Designing an antibody against a Paenibacillus HxlR regulator

The target is a DNA-binding transcriptional regulator of the HxlR family, or possibly one domain of it, from an unclassified Paenibacillus. Its site spans helices, strands and loops, mixing leucines with charged side chains.

Target sequence: MYCAKSQTKFEKAMAIISTRWCVLIVYQLLLGPRRFSEIESAIHISSRLLTERLKYLEHEGIVKHDWMRYSLTKKGLAMEDTIRNIENWAIN

Starting antibody variable domains: VH: QVQLVQSGAEVKKPGASVKVSCRASGYTFTNEIFHWVRQAPGQGLEWMGWSNLNTGKTNYTQKFQGRVTLTTDTSINTAYMELSRLRPDDTAVYYCARDPPEIESPFILDPWGQGTLVTVSS VL: QSVLTQPPSASGSPGQSVTISCTGTSNNPYFDVSVSWYQHHPGKAPKLMIYEISKRLSGVPDRFSGSKSGNTASLTVSGLQAEDEADYYCNSQAKILTLVFGGGTKLTVL

Predicted structure:
Amino acid sequence: MYCAKSQTKFEKAMAIISTRWCVLIVYQLLLGPRRFSEIESAIHISSRLLTERLKYLEHEGIVKHDWMRYSLTKKGLAMEDTIRNIENWAIN
Amino acid sequence: QVQLVQSGAEVKKPGASVKVSCRASGYTFTNEIFHWVRQAPGQGLEWMGWSNLNTGKTNYTQKFQGRVTLTTDTSINTAYMELSRLRPDDTAVYYCARDPPEIESPFILDPWGQGTLVTVSS
Amino acid sequence: QSVLTQPPSASGSPGQSVTISCTGTSNNPYFDVSVSWYQHHPGKAPKLMIYEISKRLSGVPDRFSGSKSGNTASLTVSGLQAEDEADYYCNSQAKILTLVFGGGTKLTVL
Repeated sequence: MYCAKSQTKFEKAMAIISTRWCVLIVYQLLLGPRRFSEIESAIHISSRLLTERLKYLEHEGIVKHDWMRYSLTKKGLAMEDTIRNIENWAIN
Repeated sequence: QVQLVQSGAEVKKPGASVKVSCRASGYTFTNEIFHWVRQAPGQGLEWMGWSNLNTGKTNYTQKFQGRVTLTTDTSINTAYMELSRLRPDDTAVYYCARDPPEIESPFILDPWGQGTLVTVSS
Repeated sequence: QSVLTQPPSASGSPGQSVTISCTGTSNNPYFDVSVSWYQHHPGKAPKLMIYEISKRLSGVPDRFSGSKSGNTASLTVSGLQAEDEADYYCNSQAKILTLVFGGGTKLTVL
């Protein structure tokens, strides 16, 4: 059995998903491009944490920041079905 | 260099269906997303929908839901657009366009196919 | 209906500058980040010129530039040449997974 700690594709994905704020931020951006303050108020995250999480998501190529708005890249949009499935699972 | 080659012009009667092909050539085929856009005579460009060749995921404008089917054949790097229950106002040039994976922003259309004229007349 | 409004025509003389506008509806945040410009010579495939409001595609002459102010994006063509005579379309995302084009502007080089 292969046991590669932080380097497998699944482990990299879980690092993003297991960080609760990251998935919630992506969920907000599925509604459309958002200003920093709109994300902050919608998910009740501190400004400091939001800054850190947005930098992380930008570094991972999930989010981009232009024209005072954060938006999803192609990589970020690819998470839509996964996030919708998590939502559906949690409701049922 | 990616090049998109579309199937030839079609003449159809109202109520029929048409299937336009779009074949990509080149050696870089990863997460290929293709868009379909049409232009009726004397009109502007109208976006119809997109498909992902690798996953089969699709999305269409509401105007075309129920009439448009986007399919793919990854073995020959070809996307297809089928439009059913044709009406005379479906007469248009139909384009495919690639959404290049090397650009991180979505909904960027480059390059485009040469276009396929579909004429619907009784 | 999501609408991007362009003037139906624009003109200029060789060597001059022309600006083509693209006005989005208010309250569409996709328009703030996702405007692109396409050149279309009739009978040929459309060609991407500008994406993400102001980024020129590699190989596009730097006399083509994009900008935005408020709900209006602009394509500026400086140093007009005869081959710039074409139809020009803006587009933007309308929703998370949809795209809309403006009505197009016929640019005439006098």

Numbering runs sequentially along each chain, without an antibody scheme. Every structure and change in binding here is computed, not measured.

At the start, the third heavy-chain loop gathers around target Lys74, while the light-chain loops meet target Leu30, Gly32, Pro33, Trp67, Arg69 and Leu77. Each step mutates the baseline, the best design so far, and is compared with it.

Q: A variant has tryptophan in place of light-chain Tyr30, glutamate in place of light-chain Asp32 and asparagine in place of light-chain Ser54. Would dropping it mean missing a better binder?

A: Yes, it is predicted to bind better and becomes the baseline. The larger ring keeps tyrosine's contacts with target Gly32 and Pro33 and also reaches Leu31. Light-chain Asn54 rests against target Trp67, which serine only grazes. Light-chain Glu32 still meets target Arg69, though without the salt bridge. Broader packing may explain the gain, but no single mutation can take the credit.

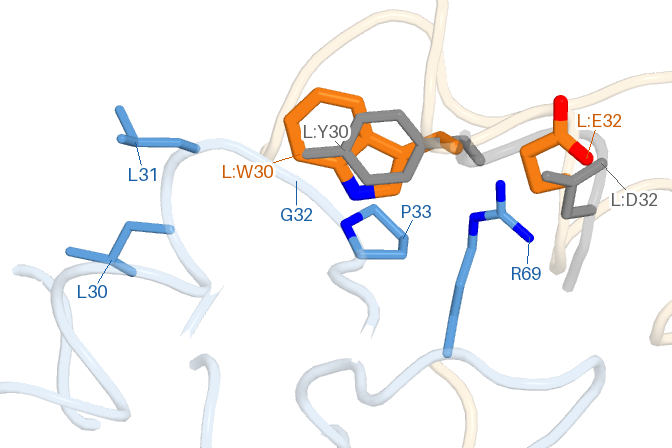
Light-chain Trp30 and Glu32 near target Leu31, Pro33 and Arg69, with old side chains gray, new ones orange and target residues blue. In every panel, a dashed line is a polar contact in that particular model; only those that persist from model to model count as bonds in the text.

Q: With glutamine in place of heavy-chain Ile103, valine in place of light-chain Ile53 and methionine in place of light-chain Ile96, does the antibody hold on as well?

A: No, its predicted hold is weaker, so the baseline stays. Glutamine loses a backbone hydrogen bond to target Lys74, and methionine gives up isoleucine's contacts with target Leu30 and Leu77. Valine still meets target Trp67. Either loss could contribute.

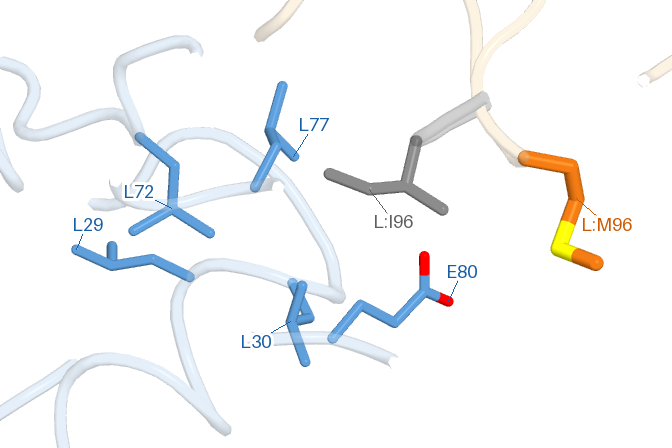
Methionine in place of light-chain Ile96, with target Leu30 and Leu77.

Q: What happens to target engagement with valine in place of heavy-chain Glu104, tyrosine in place of light-chain Trp30 and arginine in place of light-chain Gln93?

A: Much weaker engagement is expected, and none is kept. Tyrosine no longer reaches target Leu31, while valine preserves the contacts with target Thr73 and Lys74. Arginine brings a charge close to target Leu72 and Leu77, where glutamine has no lasting contact, and that oily surface may suit it poorly.

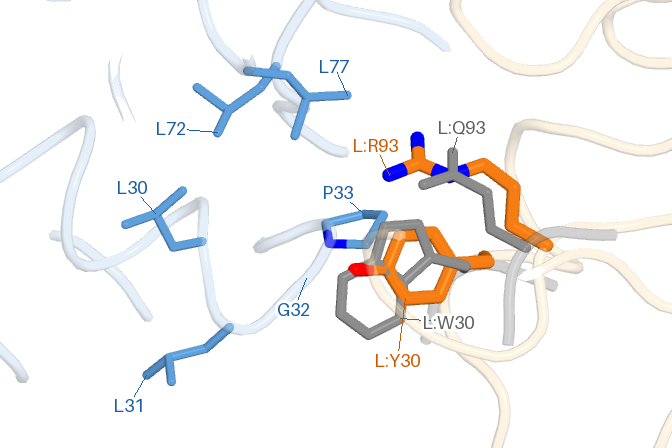
Light-chain Tyr30 and Arg93 mutations, with target Leu31, Pro33, Leu72 and Leu77.

Q: Do tyrosine in place of heavy-chain Pro100, tryptophan in place of heavy-chain Ile103 and leucine in place of light-chain Glu52 make the antibody stickier?

A: No, it is modelled as far less sticky and is set aside. Both heavy-chain positions retain backbone hydrogen bonds to target Lys74, and tryptophan adds contact with target Lys75. Leucine, however, cannot reproduce glutamate's salt bridge to target Lys64. That loss, or the bulkier heavy-chain loop, may be responsible.

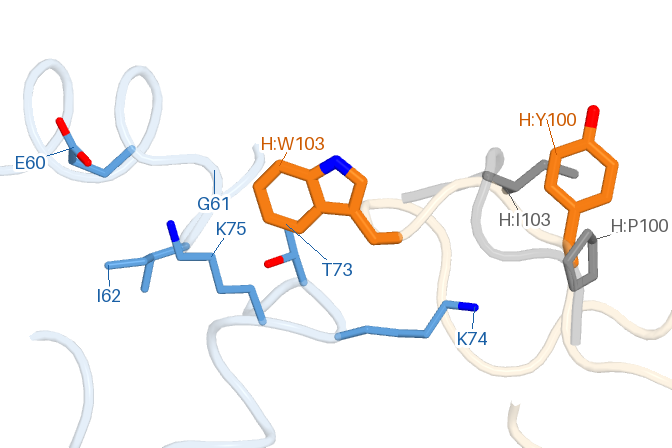
Heavy-chain Tyr100 and Trp103 mutations near target Lys74 and Lys75, with the old binder laid onto the new pose.

Q: Suppose we drop a variant with aspartate in place of heavy-chain Glu104, aspartate in place of light-chain Glu32 and glutamate in place of light-chain Lys55. Do we miss a better binder?

A: No, drop it; predicted binding falls sharply. Heavy-chain Asp104 keeps glutamate's contacts, and light-chain Asp32 regains the salt bridge to target Arg69, so the contacts explain little. Light-chain Lys55 lies just within reach of target Asp66, and reversing its charge might introduce repulsion.

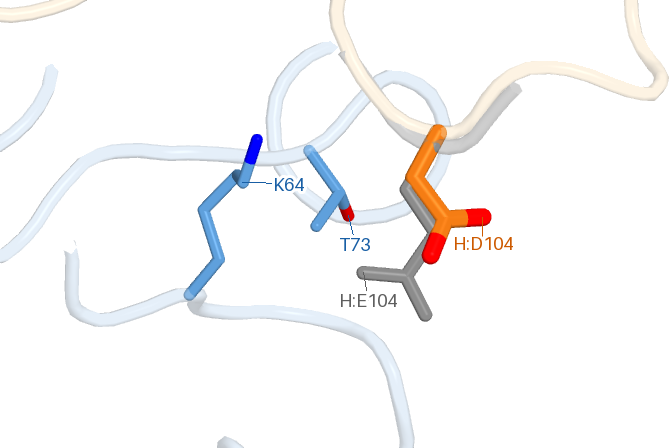
Aspartate in place of heavy-chain Glu104, with target Lys64 and Thr73.

Q: Does the antibody hold on as well with aspartate in place of Glu32, arginine in place of Gln93 and alanine in place of Ile96, all in the light chain?

A: No, the computed hold weakens, and the baseline stands. Aspartate restores the salt bridge to target Arg69, but alanine only brushes target Leu30 and Leu77, and arginine again approaches that same Leu77. Lost packing and an ill-placed charge are both plausible causes, which this step cannot separate.

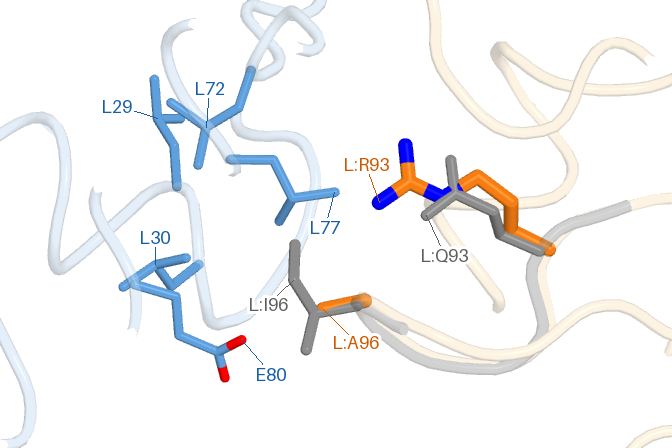
Light-chain Ala96 and Arg93 mutations, with target Leu30, Leu72 and Leu77.

Q: What does alanine in place of light-chain Val33 do to engagement?

A: Predicted engagement is much weaker, so valine stays. Its branched side chain touches both target Pro33 and Arg69, whereas alanine reaches only the proline. The salt bridge from light-chain Glu52 to target Lys64 also disappears. Valine seems to fill a space that helps seat the light chain.

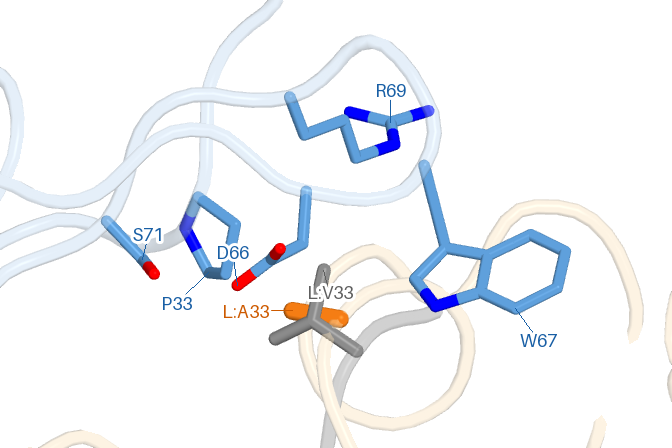
Alanine in place of light-chain Val33, with target Pro33 and Arg69.

Q: Does arginine in place of light-chain Leu97 make the antibody stickier?

A: No, it is predicted to be about equally sticky, and leucine remains. Leucine lies against target Leu77 and Glu80; arginine hydrogen bonds to the backbone of the first and forms a salt bridge with the second. Heavy-chain Lys57 loses its own bridge to target Glu80, so one charge pair may simply replace another.

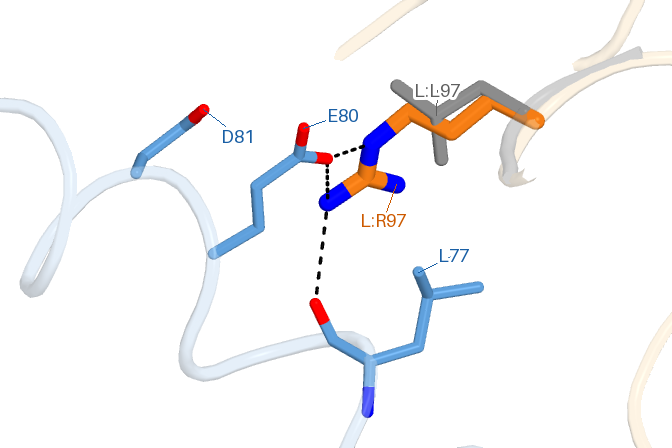
Arginine in place of light-chain Leu97, with target Leu77, Glu80 and Asp81.

Q: Would passing over phenylalanine in place of light-chain Glu32 mean missing a better binder?

A: No, leave it out; predicted binding declines. Both side chains lie against target Arg69. Even without a salt bridge, glutamate's negative charge probably complements that arginine better than a neutral ring does.

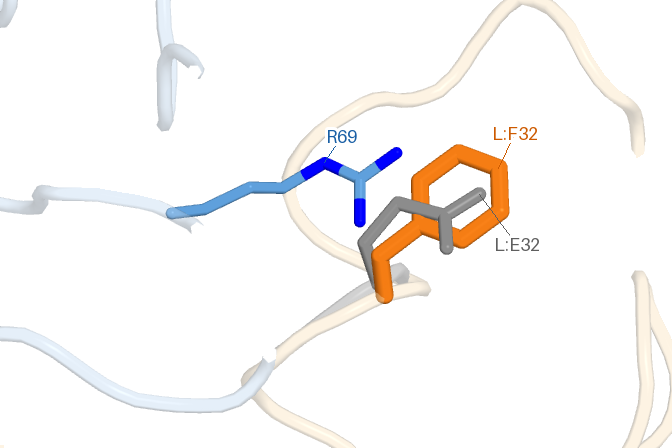
Phenylalanine in place of light-chain Glu32, with target Arg69.

Q: With asparagine in place of heavy-chain Asp99, is the hold as good as before?

A: No, the modelled hold is weaker, and aspartate stays. Packing and a salt bridge with target Lys74 give way to a hydrogen bond. Because the two side chains are nearly the same size, the missing charge is the likely cause.

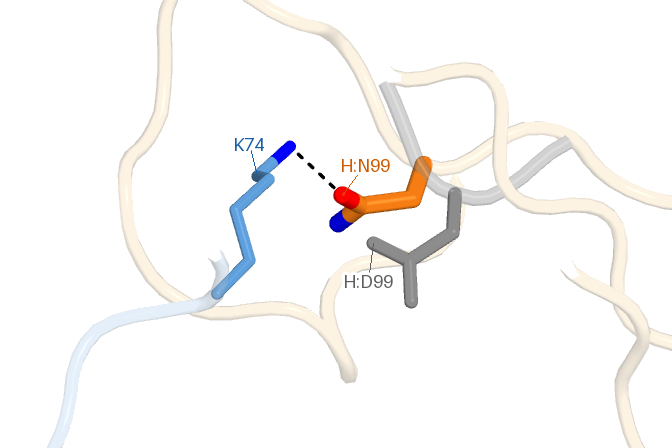
Asparagine in place of heavy-chain Asp99, with target Lys74.

Q: What follows for engagement from alanine in place of heavy-chain Asp99?

A: Far weaker engagement is predicted, and the baseline is unchanged. No reliable arrangement of the complex emerges, so new contacts cannot be read. Alanine offers target Lys74 neither a charge nor a side-chain hydrogen bond, which may be why it fares worse than asparagine.

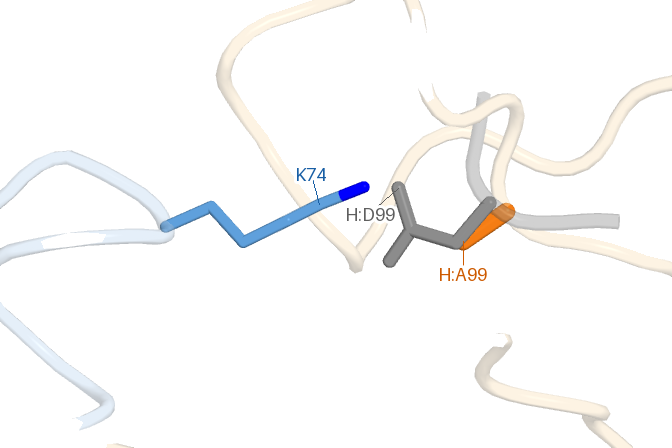
Alanine in place of heavy-chain Asp99, with target Lys74.

Q: Is the antibody stickier with methionine in place of heavy-chain Asp99, leucine in place of heavy-chain Pro101 and leucine in place of light-chain Val33?

A: No, it is computed to be far less sticky and is discarded. Again its placement on the target is uncertain. Removing the charged partner of target Lys74 may be enough, though the variant also changes a proline near that lysine and the valine touching target Pro33 and Arg69.

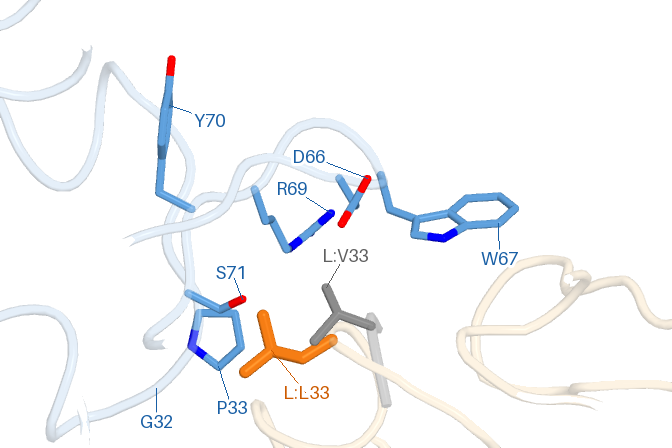
Leucine in place of light-chain Val33 near target Pro33 and Arg69, with the variant laid onto the earlier design's pose.

Q: If we drop threonine in place of heavy-chain Pro106 from the panel, do we miss a better binder?

A: No, drop it; predicted binding declines steeply. Proline sits against target Thr73 and Leu77, while threonine merely skims target Lys64 and Lys74. Heavy-chain Ser105 and Phe107 gain contacts as heavy-chain Asp99 and Glu104 lose packing. This reshuffling suggests that proline's rigid ring also sets the loop's shape.

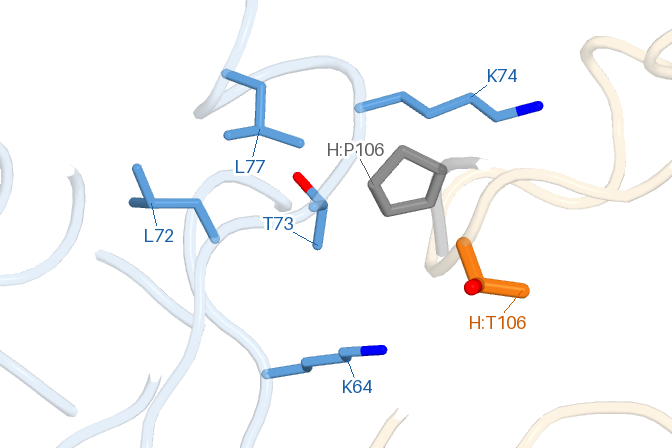
Threonine in place of heavy-chain Pro106, with target Thr73, Lys74 and Leu77.

Q: With only alanine in place of light-chain Ile96, does the antibody hold on as well?

A: Yes, and the predicted hold is even better, making this the baseline. Alanine touches target Leu30 but gives up Leu77, and light-chain Trp30 now reaches target Leu30 too. A smaller side chain may let the surfaces settle together. The earlier decline with this alanine therefore probably involves its companions, light-chain Asp32 and Arg93.

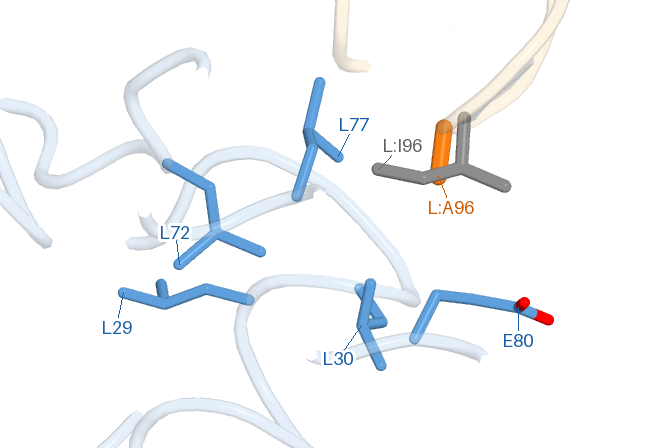
Alanine in place of light-chain Ile96, with target Leu30 and Leu77.

Q: On this baseline, how does arginine in place of light-chain Leu97 affect engagement?

A: Little change is expected, so leucine stays. Leucine touches target Glu80; arginine adds packing with target Leu77 and salt bridges to Glu80 and Asp81. Light-chain Ala96, however, loses target Leu30. That loss, or the cost of drawing charges out of water, may cancel the gains.

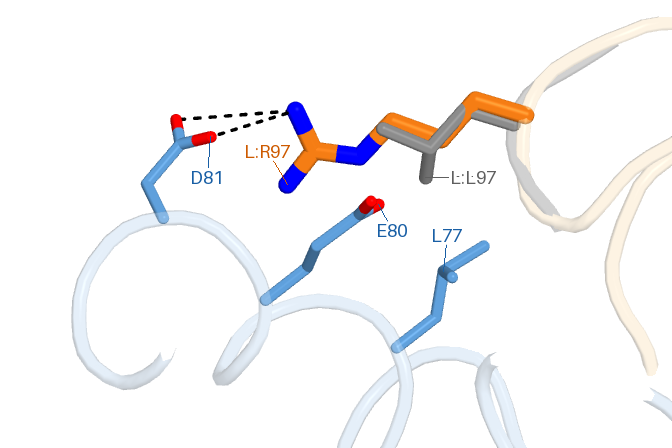
Arginine in place of light-chain Leu97, with target Leu77, Glu80 and Asp81.

Q: Do valine in place of heavy-chain Glu104, aspartate in place of light-chain Glu32 and histidine in place of light-chain Ser34 add stickiness?

A: No, predicted stickiness is about the same, and none is adopted. Valine loses target Lys64 but keeps Thr73 and the backbone bond to Lys74. Aspartate pairs with target Arg69, and histidine, unlike serine, grazes the target. Unless effects cancel, the valine and aspartate are tolerable, which casts suspicion on light-chain Arg93, their companion in earlier declines.

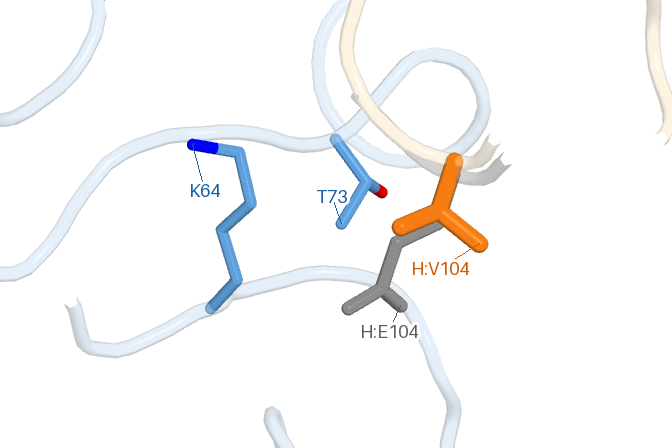
Valine in place of heavy-chain Glu104, with target Lys64 and Thr73.

Q: A light-chain variant has leucine in place of Pro29, leucine in place of Glu52 and serine in place of Ala96. Would dropping it mean missing a better binder?

A: No, drop it; computed binding is much weaker. Light-chain Leu29 keeps target Gly32 but loses Pro33, light-chain Leu52 forfeits the salt bridge to target Lys64, and the polar serine leaves target Leu30. Light-chain Trp30 loses that leucine too. Any of these losses may matter.

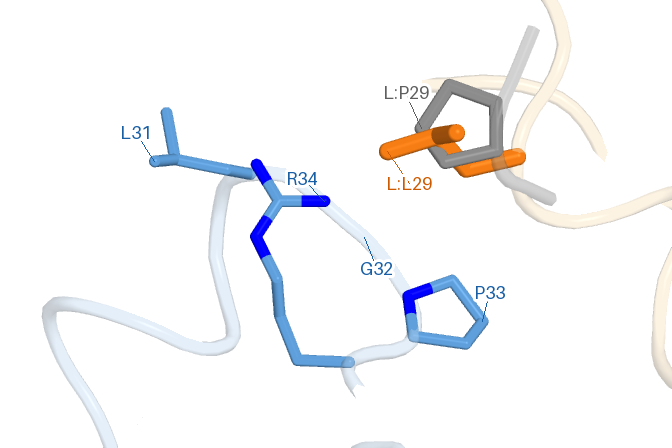
Leucine in place of light-chain Pro29, with target Gly32 and Pro33.

Q: Does the antibody hold on as well with glycine in place of heavy-chain Lys57, leucine in place of light-chain Ile53 and arginine in place of light-chain Leu97?

A: Yes, about as well in the prediction, so the baseline stands. Glycine gives up the salt bridge to target Asp81, while arginine pairs with both target Glu80 and Asp81, perhaps compensating. Leucine meets target Trp67 as isoleucine does.

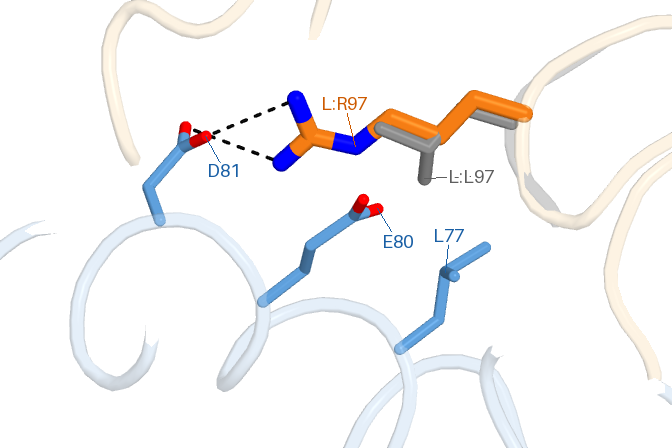
Arginine in place of light-chain Leu97, with target Leu77, Glu80 and Asp81.

The best design overall carries four light-chain mutations: Trp30, Glu32, Asn54 and Ala96. It is predicted to bind far better than the start, with moderate confidence in the modelled interface.

Final sequences: VH: QVQLVQSGAEVKKPGASVKVSCRASGYTFTNEIFHWVRQAPGQGLEWMGWSNLNTGKTNYTQKFQGRVTLTTDTSINTAYMELSRLRPDDTAVYYCARDPPEIESPFILDPWGQGTLVTVSS VL: QSVLTQPPSASGSPGQSVTISCTGTSNNPWFEVSVSWYQHHPGKAPKLMIYEINKRLSGVPDRFSGSKSGNTASLTVSGLQAEDEADYYCNSQAKALTLVFGGGTKLTVL

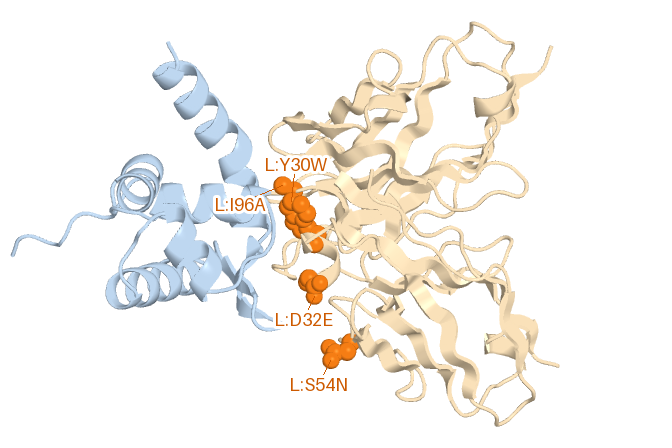
The whole final complex, with the target pale blue, the binder pale orange and side chains that differ from the start as orange spheres.

The predictions favor a heavy-chain loop that surrounds target Lys74 with backbone hydrogen bonds and a negative charge from heavy-chain Asp99, while heavy-chain Pro106 rests on target Thr73 and Leu77. On the light chain, they favor Val33 against target Pro33 and Arg69, an acidic residue at position 32 beside that arginine, and a small alanine at position 96 facing target Leu30. With evidence only from combined mutations, they also favor the broad ring of light-chain Trp30 across target Leu30 to Pro33, light-chain Glu52 paired with target Lys64, and light-chain Asn54 against target Trp67.

They argue against neutralizing heavy-chain Asp99, replacing heavy-chain Pro106, shrinking light-chain Val33 or putting phenylalanine at light-chain position 32. Less certainly, they disfavor light-chain Arg93 and Leu52. Extra salt bridges to target Glu80 and Asp81 bring no predicted gain, so a close fit appears to count for more here than additional charge pairs.